Engineer: The target is a bacterial hydantoinase B/oxoprolinase domain-containing protein: MCAAGEGGNTGITIGGYDADRNPFIFVEFVCGSWGGRYDKDGIEGITNWCENLCNTPVEVVEAEHPVRIEQYGFVPDTGGAGKFRGGLALIRDYRLLEEEAVLQVRSDRRRFLPYGLQGGKPGTPSLNILNPDGEHRVLPTQFTMTMKRGDLLRHIMPGGGGYGVPWERDIERVLDDLRNEKITPEYARKAYGVVVDPVTLEVDEAATAALRQQMQREHQQ

The starting minibinder is: ERYLSESFFEAMRQLRELAREYESLTDPEERRELRRRAAEIVMADPDFAEEFGLVRRVMRNAAEENPELRREYRQMMRALRNLGVYLAGDDDQ

Predicted complex (target, then binder):
Amino acid sequence: MCAAGEGGNTGITIGGYDADRNPFIFVEFVCGSWGGRYDKDGIEGITNWCENLCNTPVEVVEAEHPVRIEQYGFVPDTGGAGKFRGGLALIRDYRLLEEEAVLQVRSDRRRFLPYGLQGGKPGTPSLNILNPDGEHRVLPTQFTMTMKRGDLLRHIMPGGGGYGVPWERDIERVLDDLRNEKITPEYARKAYGVVVDPVTLEVDEAATAALRQQMQREHQQ
Amino acid sequence: ERYLSESFFEAMRQLRELAREYESLTDPEERRELRRRAAEIVMADPDFAEEFGLVRRVMRNAAEENPELRREYRQMMRALRNLGVYLAGDDDQ
């Protein structure tokens, strides 16, 4: 059985000279998230199937490299909506600790989103942002540039596509997504037709049923 | 699908030669030059990071089931680190 579209992969290379003028080059392959399938949600990062490669563990990168990982995690609301949700987009921030280096990025999935299947929604695009808390410069999917000490590259991987129509997702699974902060209450309402109290996460069953009926009717038009 | 480029195979050939040369040198300045050349080889191929990541996955999976391949995999990763090529993943396992 086919899975919904997976997030693309990203190659990141940072090369320069360390404090002792020794050349270094940091190379990372960042795995994309998987799409949903007919019987399960997509996963973030590692699978037993095709793309078994993992992102570099934070401890290894920081211990011996002139590059520091300052954020690693997933982005809420980025797995393609579906009866089975796509895997969430991964985020990783790379800070240059040496005076300067050349950064090369080859990423994908900005324009052509990971597809959904059987009524599932597409995943989310990739993003490359230089200095998100400063100049906030959005970069293309593939580029080469000079980084200076203290520059931070934020890379957001694509989220995987969803499988099956979203209003058929088991409400308890939507609640699990909310509790695990994989989606926000607003997203649960808009994408899944699930209405919750944003503080307690208690389901408004009548509002949910009505909204899901509306979504189903609009889909059939 | 994931087809490896001719430039990737050439880059790996060159890196293997540099790794062999690195093992025969003790002078820090000569070793620094080999690291400079390794960085140039990697930077010249903008697809290197992705293609190497794909190859490493295949080799790591094969190494889990074959002790000799596991030794060869670990030797390769250590050789690249000596050349100043720092790689992602769990290559310490």

Analyst: Every structure and binding outcome here is predicted, not measured.

Engineer: Binder V42 touches target I25, R81 forms a salt bridge with target E64, and D92 has no steady partner. Does V42->Y/R81->L/D92->E leave binding intact?

Analyst: No, predicted binding is impaired, and no reliable pose emerges. Crowding by tyrosine or loss of the charge pair could contribute.

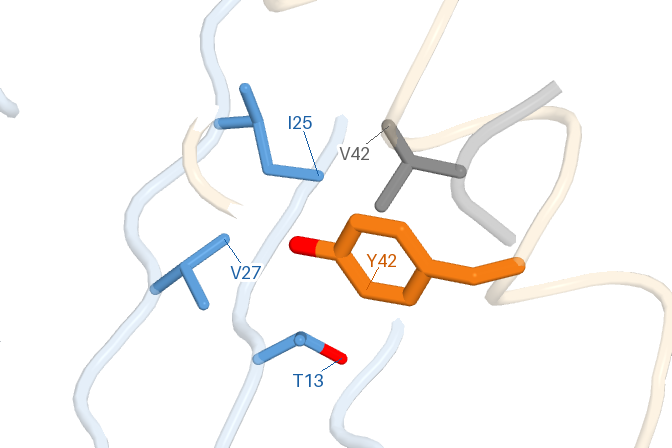
V42->Y is shown with the old side chain gray, the new orange, and target T13, I25 and V27 blue. These views use one predicted model apiece and draw its polar contacts as dashes; a bond that most other predictions lack is treated as absent in the text.

Engineer: Binder Y86 touches target F24 and H65 and pairs backbones with I25 and V27; binder R57 is free, and R81 has its salt bridge. Does R57->T/R81->N/Y86->E improve binding?

Analyst: No, modelled binding worsens, with no dependable pose. Glutamate may replace the aromatic packing poorly.

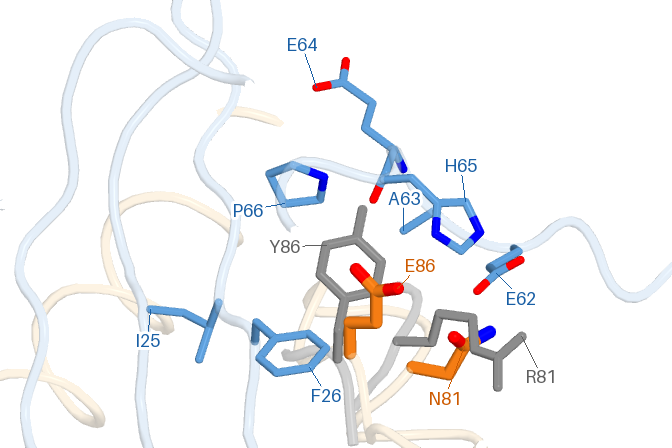
Y86->E/R81->N is shown with target I25, E64 and H65.

Engineer: Binder R36 touches target P23, V42 meets target I25, and F48 grazes target V27. Before I order R36->Q/V42->E/F48->I, does it hurt?

Analyst: Yes, predicted binding suffers. The pose is uncertain, but a charge against hydrophobic target I25 is plausibly costly.

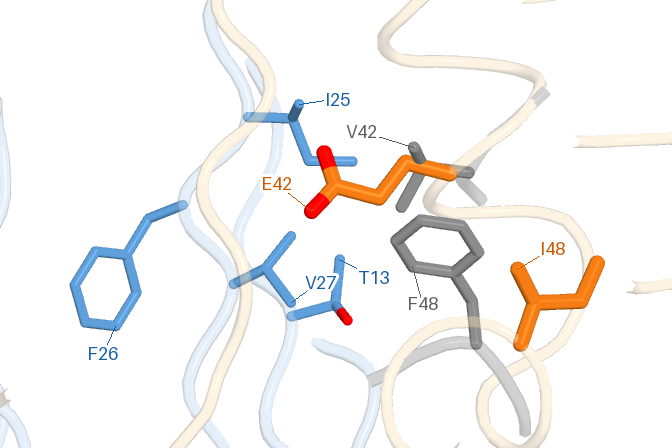
V42->E/F48->I is overlaid on the earlier pose, beside target I25 and V27.

Engineer: Binder L54 rests on target F29, while R57 and L69 lack steady contacts. How does L54->M/R57->Q/L69->A rank against the incumbent, still the starting design?

Analyst: They look equivalent in prediction. M54 keeps target F29, Q57 reaches target W49, and binder Y86 adds target F26 and E64, without evident benefit.

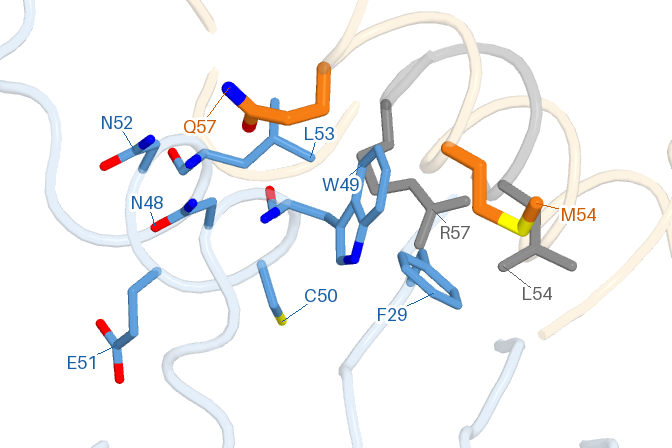
R57->Q/L54->M is shown with target F29 and W49.

Engineer: Binder G84 pairs backbones with target I25, and R36 touches target P23. Plainly, does R36->A/R57->Q/G84->S help or harm?

Analyst: Neither, by prediction. Both contacts survive a shifted pose. Binder R81 loses its salt bridge, suggesting that pair is dispensable.

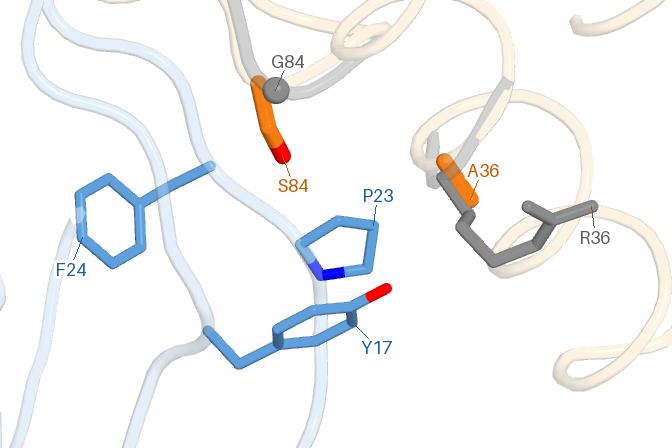
G84->S/R36->A is shown with target Y17, P23 and F24.

Engineer: Binder R32 hydrogen-bonds to target N22, and V42 sits on target I25. Does R32->N/V42->L/R57->F preserve binding?

Analyst: No, computed binding weakens, with no convincing placement. Position 42 may be too tight for leucine, though the other swaps could be responsible.

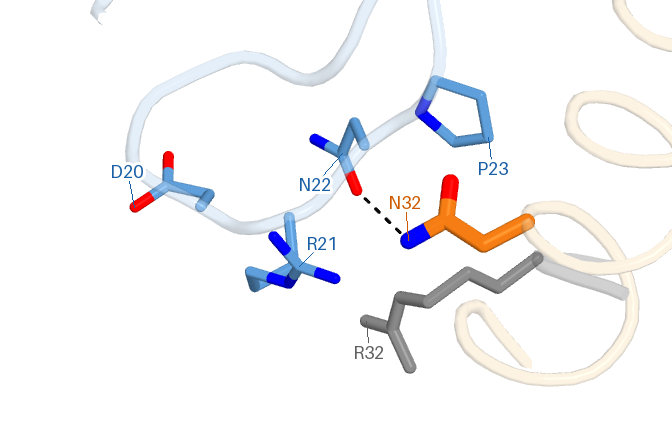
R32->N is shown with target N22 and P23.

Engineer: Binder A39 grazes target F24 and I25, P46 grazes target Q104 and R106, and G89's backbone bonds to target T56. Does A39->I/P46->T/G89->V improve binding?

Analyst: No, it is predicted to bind worse, without a clear pose. Replacing proline and glycine may disturb their loops.

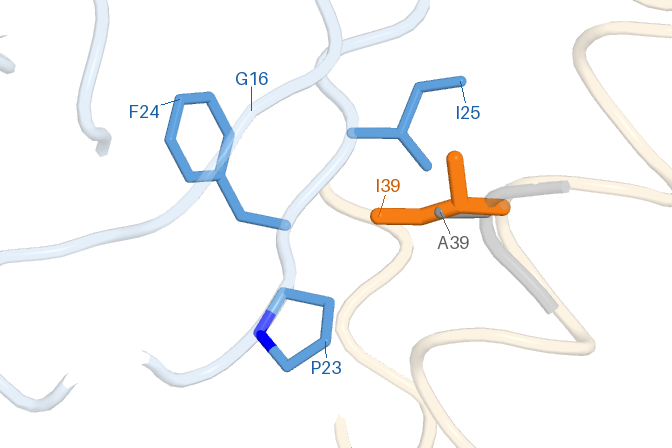
A39->I is shown with target P23, F24 and I25.

Engineer: Binder A39, in helix 2, only brushes the target, and R57 and D91 lack steady partners. Would A39->L/R57->Q/D91->E hurt?

Analyst: No, predicted binding improves greatly, making this the incumbent. L39 covers target G15, G16, Y17, P23 and I25, while Q57 and E91 make only glancing contacts. Leucine probably fills space over the glycines, which lack side chains, though no variant isolates it.

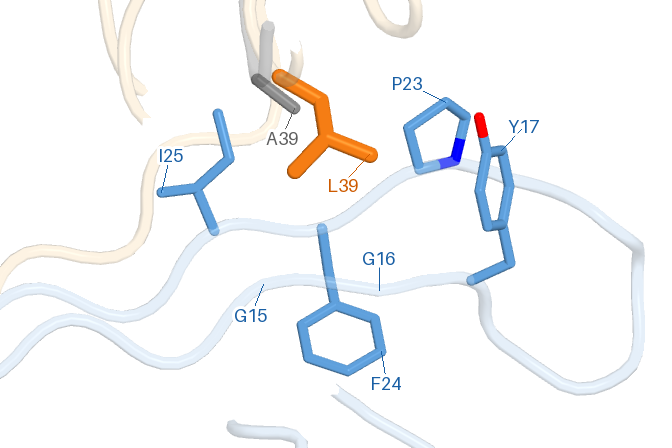
A39->L is shown with target G15, G16, Y17, P23 and I25.

Engineer: Binder D47 forms a salt bridge with target R106, E50 touches target F29, and L87 touches target V27. Which binds more strongly, D47->N/E50->I/L87->T or the incumbent?

Analyst: The variant is predicted stronger and takes over. N47 hydrogen-bonds to target R106, I50 lies against target T10, G11 and R106, and T87 makes little contact. The new packing may outweigh the lost charge pair.

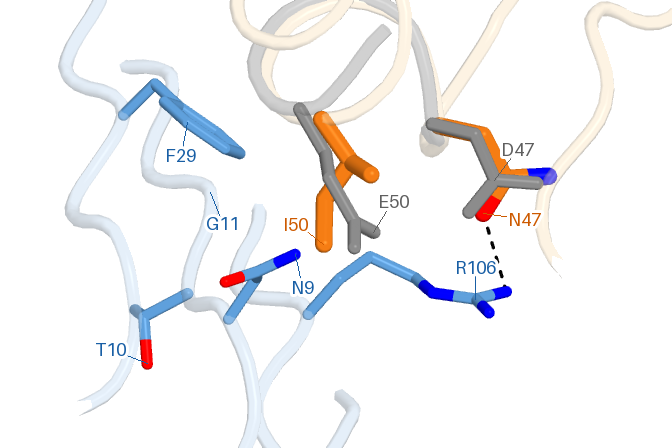
E50->I/D47->N is shown with target T10, G11 and R106.

Engineer: Binder A49 sits on target G11 and I12, L54 meets target F29, and R78 is free. Does A49->M/L54->F/R78->L help or harm?

Analyst: It harms modelled binding. M49 trades target I12 for V27, E28 and F29, while binder F54 scarcely reaches target F29. Larger side chains may fit poorly along helix 3.

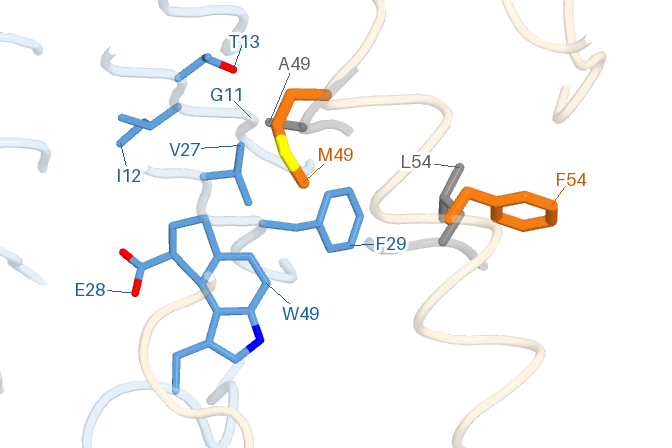
A49->M/L54->F is shown with target G11, I12, V27 and F29.

Engineer: Binder G53 grazes target F29, A88 touches target F26 and E28, and the binder's E64 is free. Does G53->A/E64->Q/A88->G leave binding intact?

Analyst: No, predicted binding drops. A53 now presses on target F29, binder L54 loses it, and G88 holds nothing. The added methyl may displace helix 3 while glycine loosens the loop.

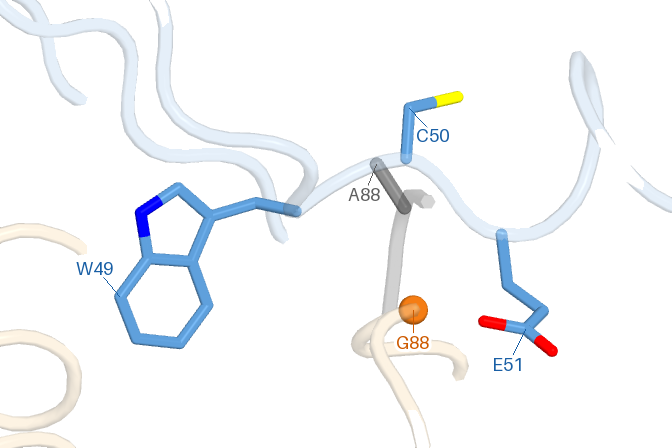
A88->G is shown with target W49, C50 and E51, the old binder overlaid on the new pose.

Engineer: Binder M43 touches target T13, G15, V102 and Q104, while L39 and I50 cover their patches around target G15 and G11. Does L39->A/M43->R/I50->D improve binding?

Analyst: No, computed binding is far worse, with no trustworthy pose. Shrinking or charging these hydrophobic residues probably strips away central packing.

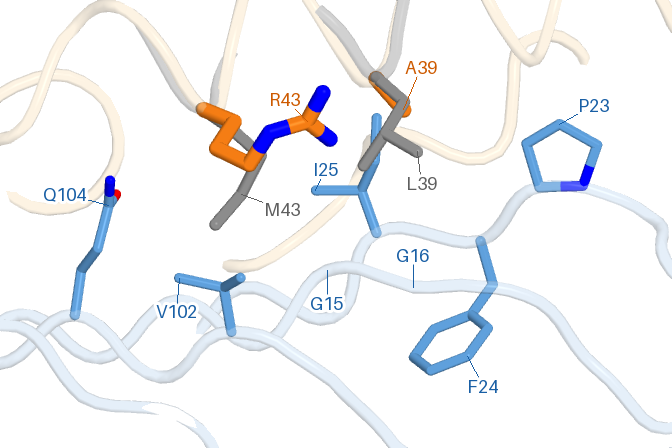
L39->A/M43->R is overlaid on the earlier pose, beside target G15, I25, V102 and Q104.

Engineer: In the binder's loop, G84 and V85 meet target I25, and A88 meets target F26 and E28. Before I order G84->S/V85->I/A88->P, does it hurt?

Analyst: No, it helps in prediction and becomes the incumbent. Those contacts persist, S84 adds a hydrogen bond to target P23's backbone, and binder T87 settles against target V27. Proline may stiffen the loop. G84->S also appears in an earlier neutral variant, so serine alone may not suffice.

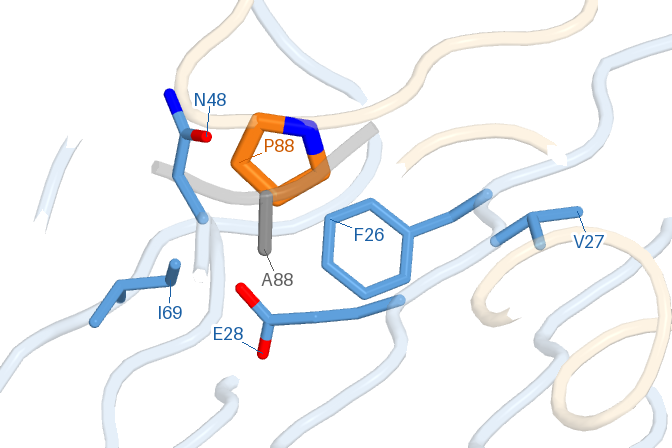
A88->P is shown with target F26, V27 and E28.

Engineer: Binder R32 touches target R21 and P23, F48 touches target V27, and binder E64 remains free. How does R32->Q/F48->L/E64->Q rank?

Analyst: Level in prediction, so the incumbent stays. Q32 hydrogen-bonds to target N22 and the R21 backbone, perhaps offsetting the contact binder L48 loses.

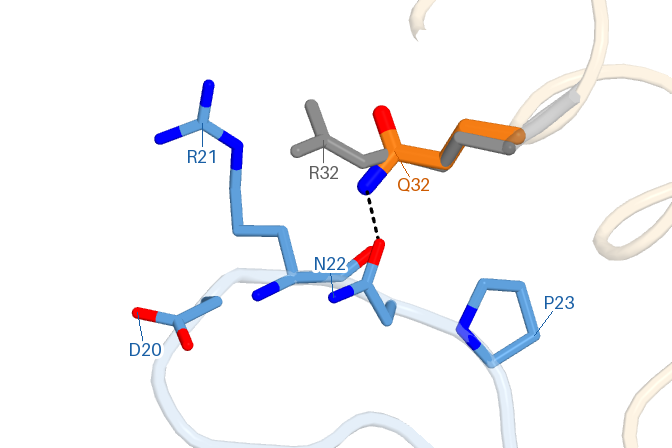
R32->Q is shown with target R21, N22 and P23.

Engineer: Binder L39 covers the target's glycine patch, and F48 and T87 touch target V27. Does L39->I/F48->A/T87->E help or harm?

Analyst: It harms predicted binding severely, leaving no reliable pose. Isoleucine branches nearer the backbone and may fit badly, while the other swaps could uncover target V27.

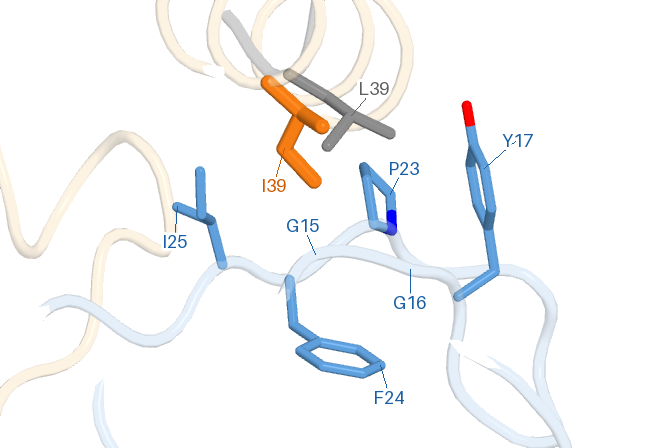
L39->I is shown with target G15, G16, Y17 and I25.

Engineer: Beside binder L39 on that patch, A38 grazes target I25; farther along, N61 grazes target W49. Does A38->L/L39->E/N61->K preserve binding?

Analyst: No, modelled binding falls sharply, and placement is uncertain. Burying glutamate in leucine's place is a likely penalty.

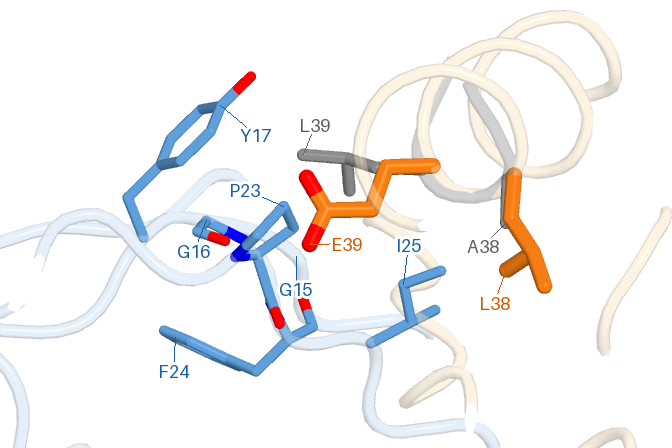
L39->E/A38->L is overlaid on the earlier pose, beside target Y17, P23 and I25.

Engineer: Binder R35 touches target P23, S84 bonds to the target backbone at P23 and I25, and G89 is now free. Does R35->F/S84->T/G89->D improve binding?

Analyst: No, predicted binding is much worse. The pose shifts, the new residues only skim the target, and position 84 loses its hydrogen bonds. Threonine's extra methyl may disrupt the pairing.

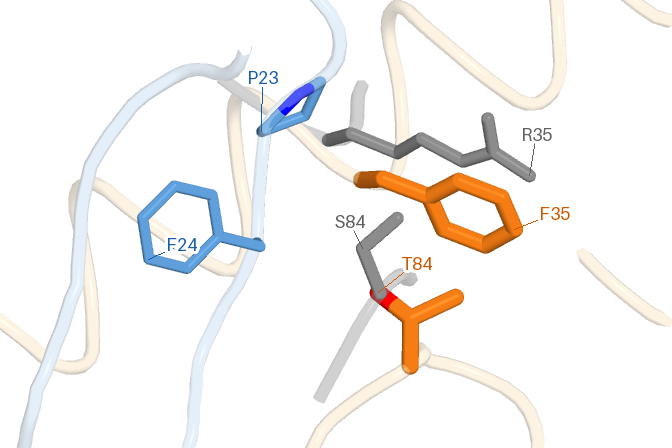
S84->T/R35->F is shown with target P23 and F24.

Engineer: Binder L39 fills its patch, D45 brushes target Q104, and Q57 rests on target W49. Would L39->N/D45->T/Q57->F hurt?

Analyst: Yes, computed binding suffers greatly, with no settled pose. Polar asparagine probably cannot replace leucine's packing, though the swaps are not separated.

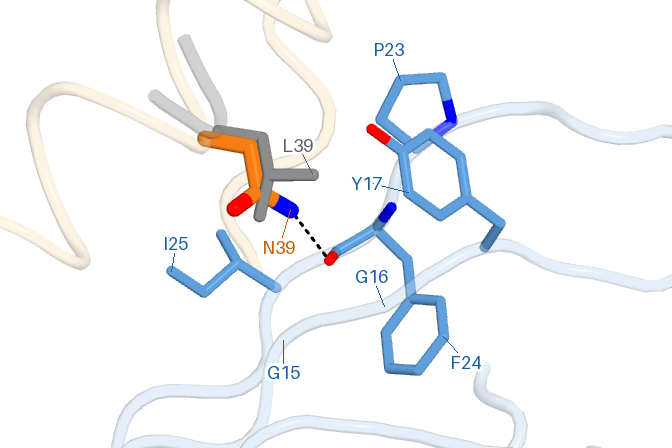
L39->N is shown with target G15, G16, Y17 and I25.

Engineer: Which design is best overall?

Analyst: The incumbent, carrying A39->L/D47->N/E50->I/R57->Q/G84->S/V85->I/L87->T/A88->P/D91->E, is predicted to bind far better than the start: ERYLSESFFEAMRQLRELAREYESLTDPEERRELRRRALEIVMADPNFAIEFGLVRQVMRNAAEENPELRREYRQMMRALRNLSIYTPGDEDQ

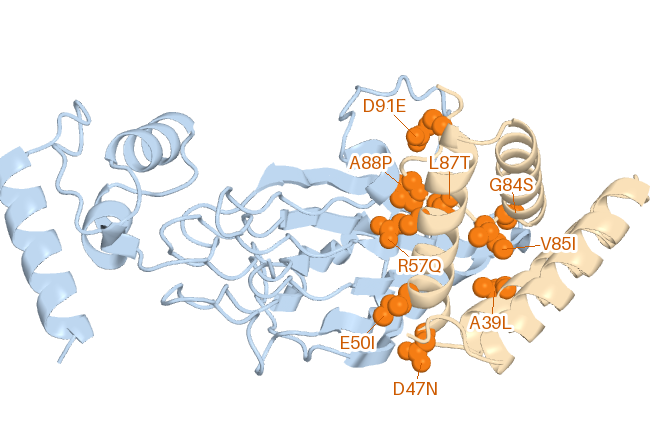
The final complex shows the target pale blue, the binder pale orange, and side chains changed from the start as orange spheres.

Engineer: What does this target want from a binder?

Analyst: The predictions favor closely fitted hydrophobic side chains against its strands. Binder helix 2 supplies leucine at 39 over target G15, G16 and Y17, valine at 42 on target I25, and methionine at 43 against target T13, V102 and Q104. Helix 3 supplies a small alanine at 49 and isoleucine at 50 around target G11, with leucine at 54 on target F29.

They also favor a binder loop that pairs backbones with target I25 and V27 through S84 and Y86, supported by nonpolar I85 and by P88 on target F26 and E28.

They disfavor charge at binder positions 39, 42, 43, 50 and 86, isoleucine or asparagine at 39, extra bulk at 42, 49 and 53, threonine at 84 and glycine at 88. Since the swaps come in groups, each preference remains an inference.